The target is a GP-PDE domain-containing protein.

Target sequence: MILISHRGNLSGPDPDKENNPTQVNKTLDLGYDCEVDLWIKDDVWYLGHDEPKYKIDINFVSRPKLWIHVKNLEGLEKIPRWMNFFWHQTDDFTLTSKHFIWTFPDKKTCQKSVIVDNNKNWRDKNYDCFGVCTDWVL

Starting minibinder: QSKLEKLKKAFNEDAYDFFQYVRENGDREIIKNGIKNLFYFLKQQLGDDLKLTEEDLDKLLENAPEDSADGFEDIAAKILEAAQ

Backbone model:
Amino acid sequence: MILISHRGNLSGPDPDKENNPTQVNKTLDLGYDCEVDLWIKDDVWYLGHDEPKYKIDINFVSRPKLWIHVKNLEGLEKIPRWMNFFWHQTDDFTLTSKHFIWTFPDKKTCQKSVIVDNNKNWRDKNYDCFGVCTDWVL
Amino acid sequence: QSKLEKLKKAFNEDAYDFFQYVRENGDREIIKNGIKNLFYFLKQQLGDDLKLTEEDLDKLLENAPEDSADGFEDIAAKILEAAQ
Repeated sequence: MILISHRGNLSGPDPDKENNPTQVNKTLDLGYDCEVDLWIKDDVWYLGHDEPKYKIDINFVSRPKLWIHVKNLEGLEKIPRWMNFFWHQTDDFTLTSKHFIWTFPDKKTCQKSVIVDNNKNWRDKNYDCFGVCTDWVL
Repeated sequence: QSKLEKLKKAFNEDAYDFFQYVRENGDREIIKNGIKNLFYFLKQQLGDDLKLTEEDLDKLLENAPEDSADGFEDIAAKILEAAQ
């Protein structure tokens, strides 16, 4: 089962470092997968949860172990199909482009599921699925 | 169809789309990263049934010819051949 850092968080939510390219790099270097929030505006690529915040290039998100949460319509239109991306708001389930099942907190899982669990004690749930996306990979 | 056959088919479709993309937009780093991405998902789902390691792949990618996408397509074919 893989661990996916939510927005680059390691030991709980850190709003000042979330989606920061340096923090994402640190997370990947530690051996975790990372979920990032992506915007494409007028062909410029950005990371950021509530709005575009950190300008990046396509090489940054072409790397393996990224789970790309697309945040705007231009992002959905222009993101290459071979990247692992998804659109998710509050639905119980959505598919990623690689056919994993991105799963809202407290919903049922299967072997292709990535469950979101931002509780510090998420390990007590004993998940048996593809992965967990969490603020607490450490 | 078996799990292996389904995964190999998905890999081929993803590789096709990837190489169509990089023909117009890819540089060497995008190509290497995209192949690592294709490998990663296949490896996570096959484990030891994929007889190629991440280290083996890194060596193949570093030694690929600088002047041709054909060398990288051959590496993608080697990944598929390593799936048992």

All structures and binding changes here come from a computational model that evaluates predicted interfaces, not from measurements.

## Variant 1: Q44L, Q45H, L52I

Predicted binding is stronger, and this variant becomes the parent sequence. On binder helix 2, Gln44 touches target Phe130, whereas Leu44 also reaches Phe100, plausibly a better match for this aromatic surface. His45 keeps its predecessor's contact with target Phe100, adds His99 and hydrogen-bonds to the Lys98 backbone. Loop position 52 has no lasting target contact. The substitutions' individual contributions cannot be separated.

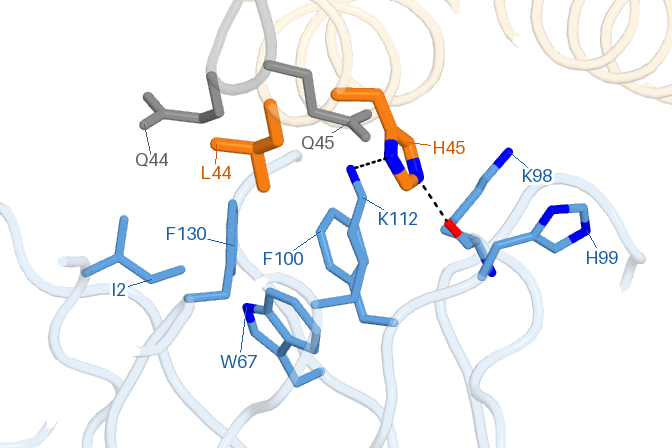
Q44L and Q45H, with old side chains gray, new ones orange and target residues blue, including Lys98, His99, Phe100 and Phe130. Only one of the repeated predictions is pictured each time, with dashes for its possible hydrogen bonds; the discussion ignores those that don't recur across predictions.

## Variant 2: E13P, D17E, Y40K, F41R

Predicted binding is much weaker, with no reliable placement on the target. The parent's Tyr40 hydrogen-bonds to target Asp33 and rests against Pro64 and Lys65, while its Phe41 meets target Trp67, Asn84 and Lys98. Positive charges near those lysines may be repelled. Pro13 also removes a salt bridge to target Arg81 and could distort helix 1.

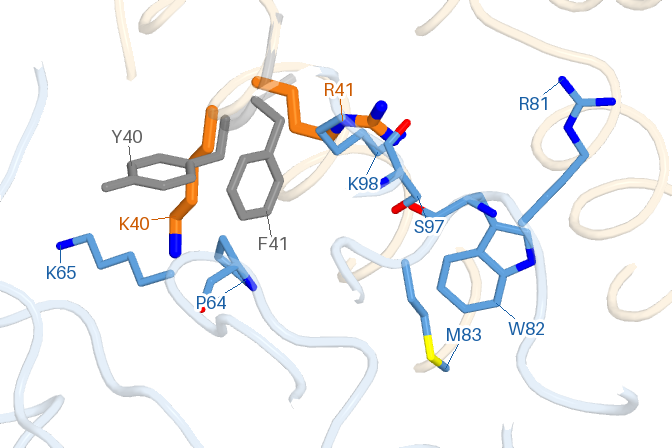
Y40K and F41R overlaid on the parent's pose, near target Pro64, Lys65 and Lys98.

## Variant 3: D17Q, I30N, N37S, H45S

The model predicts far weaker binding and finds no convincing complex. In the parent, Ile30 touches target Asn59, while Asn37 and His45 hydrogen-bond to the target backbone at Ser62 and Lys98. Serines may be too short to replace them, and Gln17 removes a negative charge beside target Arg81.

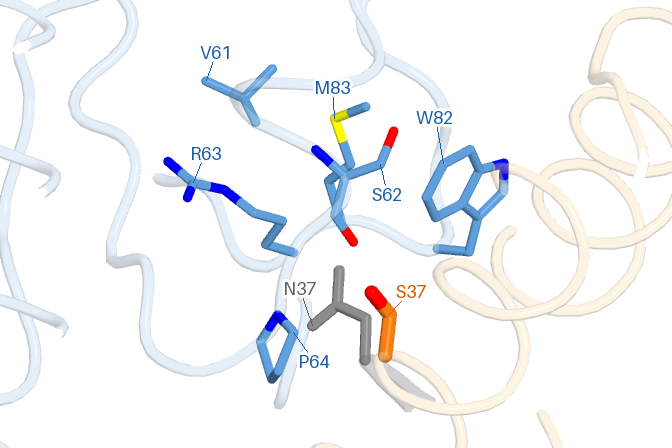
N37S overlaid on the parent's pose, near target Ser62, Arg63 and Pro64.

## Variant 4: Q1M, F18I, K36G, G71A

Predicted binding is stronger, and these substitutions carry forward. Ile18 on helix 1 retains the contact Phe18 makes with target Trp82, while Gly36 only grazes target Pro64, where Lys36 rests. Binder Phe11, Tyr21 and Ile30 gain contacts with target Lys98, Pro80 and Ile58, respectively, though binder Asp14 and Asp17 leave Arg81. Smaller side chains may let the helices settle differently. Positions 1 and 71 lack steady target contacts.

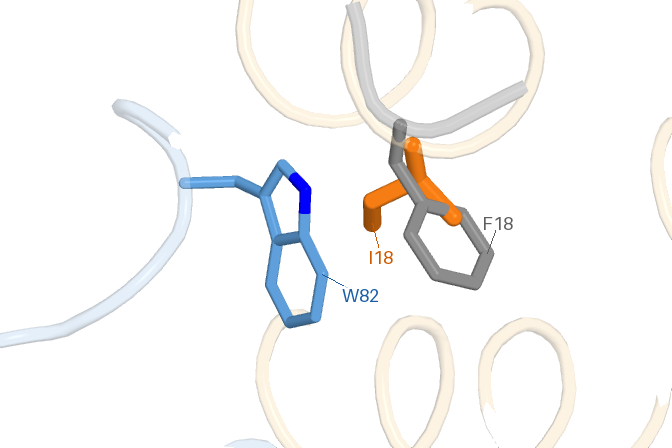
F18I beside target Trp82.

## Variant 5: F11M, I18S, L44Y

Predicted binding becomes much weaker, and the binder's position is uncertain. Ser18 offers little nonpolar surface to target Trp82, and Met11 removes the ring beside target Lys98. Tyr44 may be too bulky for leucine's place against target Phe100 and Phe130.

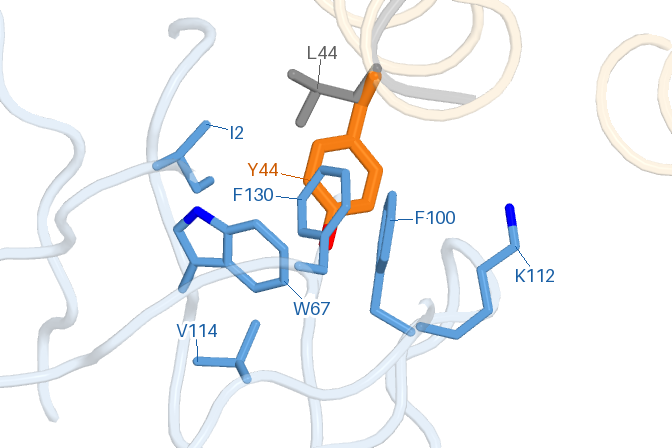
L44Y overlaid on the parent's pose, near target Ile2, Phe100 and Phe130.

## Variant 6: Y21Q, D27A, I30Y, L44W

This combination gives far weaker predicted binding, without a dependable binding mode. Gln21 removes the ring lying against target Ile58 and Pro80, and Ala27 in the binder's loop cannot keep aspartate's hydrogen bond to target Asn59. Large rings at binder positions 30 and 44 may crowd sites that suit aliphatic side chains.

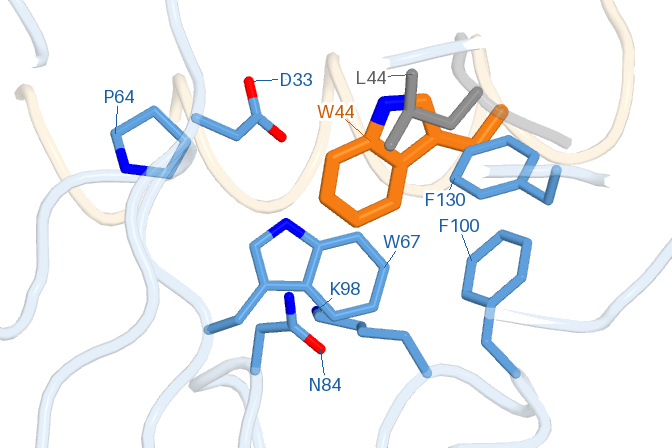
L44W near target Trp67, Phe100 and Phe130.

## Variant 7: N33Q, N37F, H45D

Binding is predicted to be much weaker, and no credible arrangement emerges. The parent's Asn33 hydrogen-bonds to target Ser62 and the Asn59 backbone, a geometry that longer glutamine may miss. Phe37 adds bulk beside target Trp82. Asp45 removes a histidine that, in this parent, hydrogen-bonds to target Lys112 as well as the Lys98 backbone.

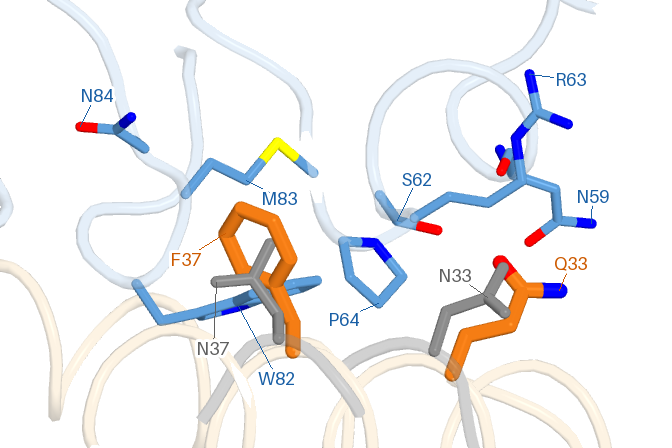
N33Q and N37F overlaid on the parent's pose, near target Asn59, Ser62 and Trp82.

## Variant 8: D14Y, E29H, N33W, N37I

The prediction is for far weaker binding, with no trustworthy pose. Tyr14 cannot reproduce aspartate's salt bridge to target Lys98. His29 and Trp33 replace hydrogen-bond partners of target Asn59, and Ile37 removes an amide beside target Trp82. Bulky or nonpolar groups probably suit this stretch of helix 2 poorly.

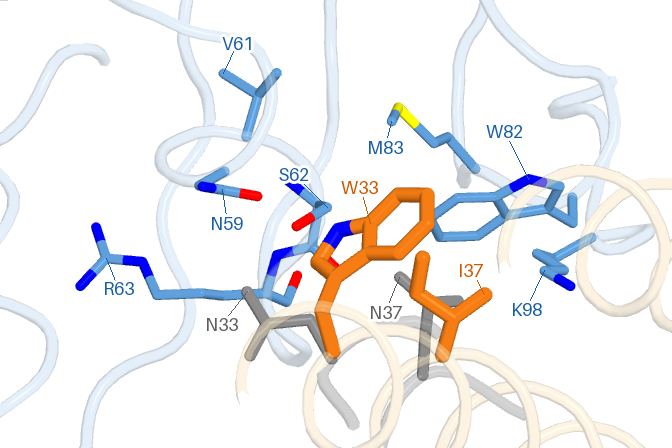
N33W and N37I overlaid on the parent's pose, near target Asn59, Ser62 and Trp82.

## Variant 9: D27E, E29L, N33Y, N37D

Predicted binding is much weaker, and the model cannot place the binder with confidence. The parent's Asp27, Glu29 and Asn33 all hydrogen-bond to target Asn59, so changing them together likely dismantles that network. Asp37 preserves asparagine's size but may bury a charge against target Trp82.

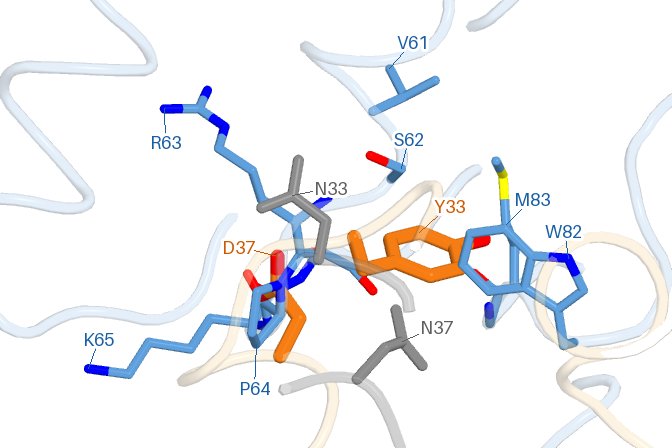
N33Y and N37D overlaid on the parent's pose, near target Ser62, Arg63 and Trp82.

## Variant 10: A10V, I18M, Y40H, F41M

Predicted binding is far weaker. Met18 still meets target Trp82, and Val10 forms no persistent contact. His40 preserves the hydrogen bond to target Asp33 but loses Pro64, while Met41 loses target Trp67. Keeping the hydrogen bond is apparently insufficient when the surrounding packing thins.

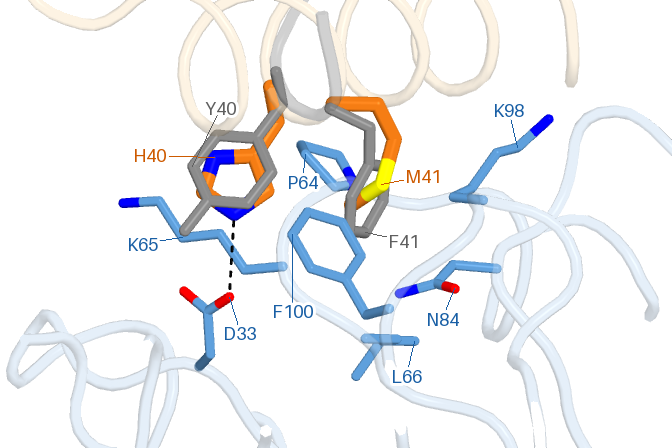
Y40H and F41M near target Asp33, Pro64, Asn84 and Lys98.

## Variant 11: Y21F, G36A, F41L

Much weaker binding is predicted. Phe21 keeps tyrosine's contacts with target Ile58 and Pro80, and Ala36, like glycine, only brushes target Pro64. Leu41, however, no longer reaches target Trp67, suggesting that phenylalanine's shape matters beyond its hydrophobicity. Binder Asn33 also loses its hydrogen bond to the target's Asn59 backbone.

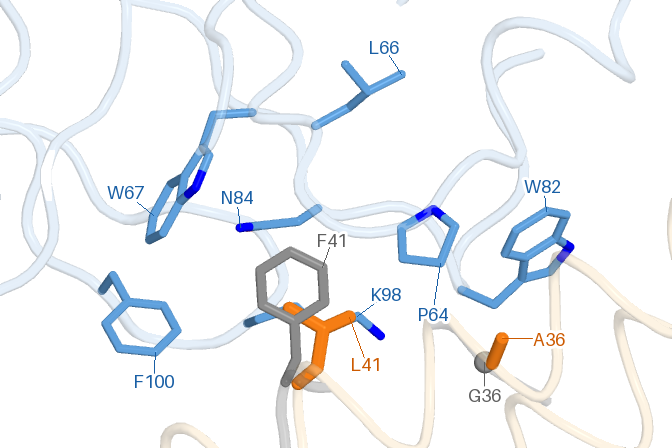
F41L and G36A near target Pro64, Trp67, Asn84 and Lys98.

## Variant 12: D14R, Y21F, Y40I

Predicted binding turns far weaker, leaving the pose unresolved. Arg14 replaces attraction to target Lys98 with likely repulsion, and Ile40 cannot hydrogen-bond to target Asp33. Phe21 removes only a hydroxyl, but its own effect remains unknown.

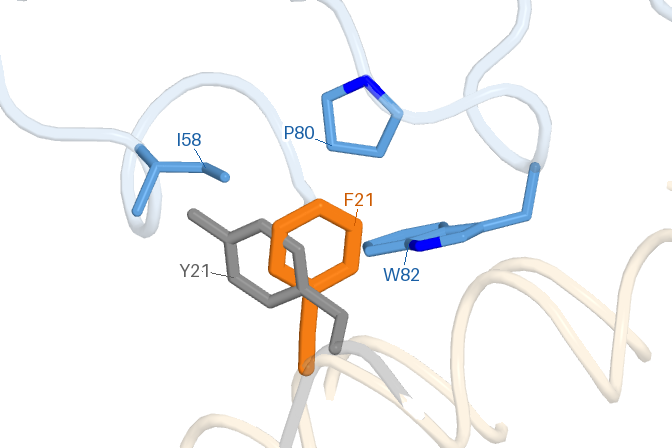
Y21F overlaid on the parent's pose, near target Ile58, Pro80 and Trp82.

## Variant 13: D14F, E29Y, N37Q, Y40E

The result is much weaker predicted binding. Gln37 gains hydrogen bonds to the target backbone at Ser62 and Arg63. However, Phe14 forfeits the salt bridge to target Lys98, and Tyr29 the hydrogen bond to target Asn59. Glu40 retains target Lys65 but loses Pro64 and Asp33, whose charge may repel it. These losses plausibly outweigh the gains.

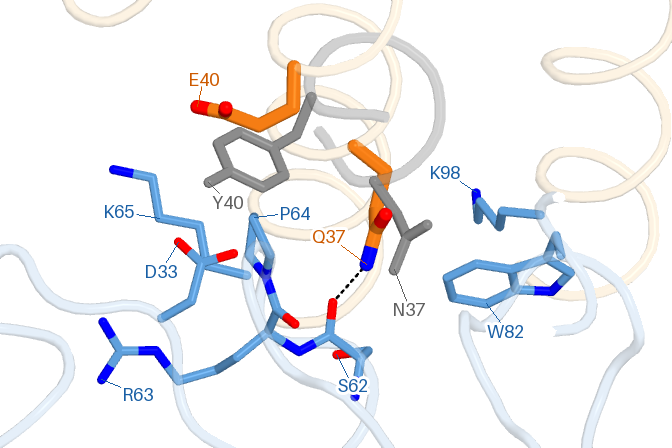
N37Q and Y40E near target Asp33, Ser62, Arg63 and Lys65.

## Variant 14: I18M, F41Y, H45Y, D74E

Binding is predicted to be far weaker. Tyr41 hydrogen-bonds to the target's Leu66 backbone but loses Trp67. Tyr45 adds a bond to the target's His99 backbone but loses Lys112. Met18 still touches target Trp82, and position 74 has no stable contact. The new hydrogen bonds seemingly fail to compensate for the altered fit.

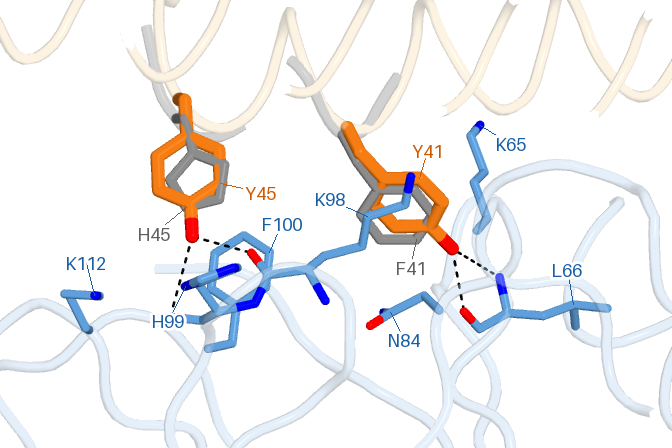
F41Y and H45Y near target Leu66, Lys98, His99 and Lys112.

## Variant 15: R23E, L61I, E62D, E73R

Predicted binding is stronger, making this the parent sequence. None of these positions, spread over binder helices 1, 3 and 4, steadily touches the target before or after. The contacts do not explain the gain, which might reflect the binder's fold or charge distribution.

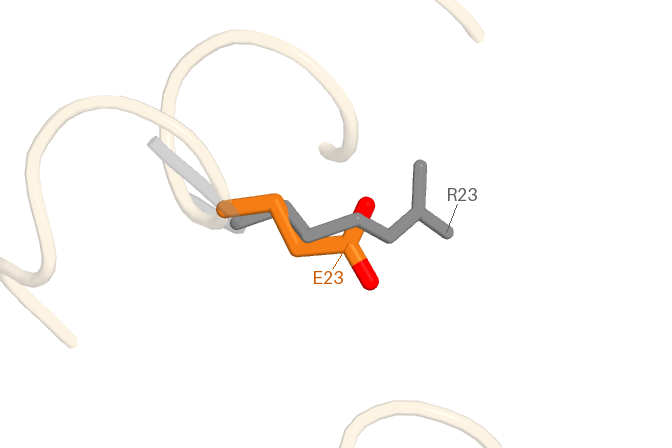
R23E, with no target residue close enough to draw.

## Variant 16: F11H, Y21W, E29L, L44A

Predicted binding is much weaker, with no well-defined complex. Ala44 probably leaves a gap where leucine meets target Ile2, Phe100 and Phe130, and Trp21 may crowd target Ile58 and Pro80. His11 and Leu29 change the chemistry facing target Lys98 and Asn59.

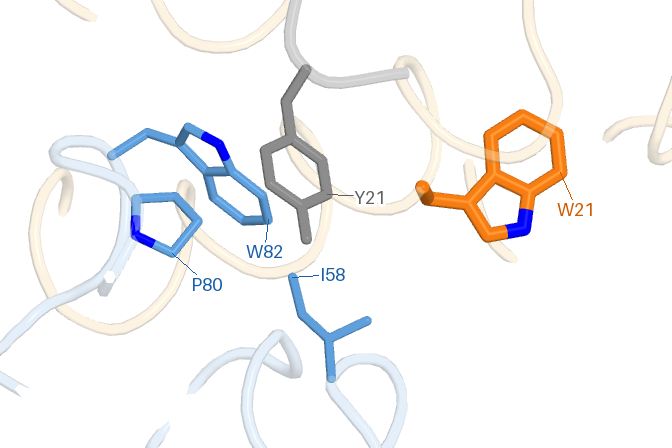
Y21W overlaid on the parent's pose, near target Ile58, Pro80 and Trp82.

## What the predictions favor

Variant 15, which inherits the substitutions of variants 1 and 4, is the best design. Its interface is confidently modelled, and its predicted binding is much stronger than the starting minibinder's.

Final sequence: MSKLEKLKKAFNEDAYDIFQYVEENGDREIIKNGIGNLFYFLKLHLGDDLKITEEDLDKLIDNAPEDSADAFRDIAAKILEAAQ

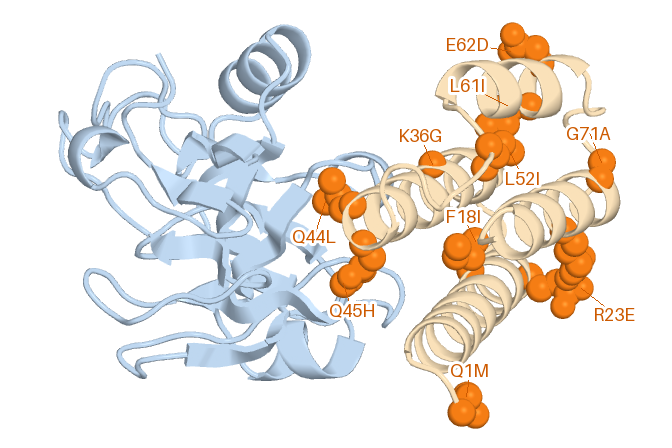
The final complex, with the target pale blue, the binder pale orange and side chains that differ from the start as orange spheres.

Because substitutions come in groups, preferences at single positions are inferences. On binder helix 2, the predictions favor Tyr40 against target Asp33, Pro64 and Lys65, and Phe41 against Trp67, Asn84 and Lys98. They favor a medium aliphatic residue, Leu44, against target Ile2, Phe100 and Phe130, followed by His45 to hydrogen-bond with Lys112 and the Lys98 backbone.

Around target Ile58, Pro80 and Trp82, the favored binder residues are the largely nonpolar Ile18, Tyr21 and Ile30, with a small amide, Asn37, beside the tryptophan. Target Asn59 and Ser62 suit the polar cluster of binder Asp27, Glu29 and Asn33. On helix 1, acidic Asp14 and Asp17 pair with target Lys98 and Arg81, while Phe11 lies along Lys98.

The predictions argue against positive charges facing the target's lysines, large rings at binder positions 30, 33, 37 and 44, very small side chains at 18, 44 and 45, and giving up the aromatic packing of Tyr40 and Phe41, even for new hydrogen bonds.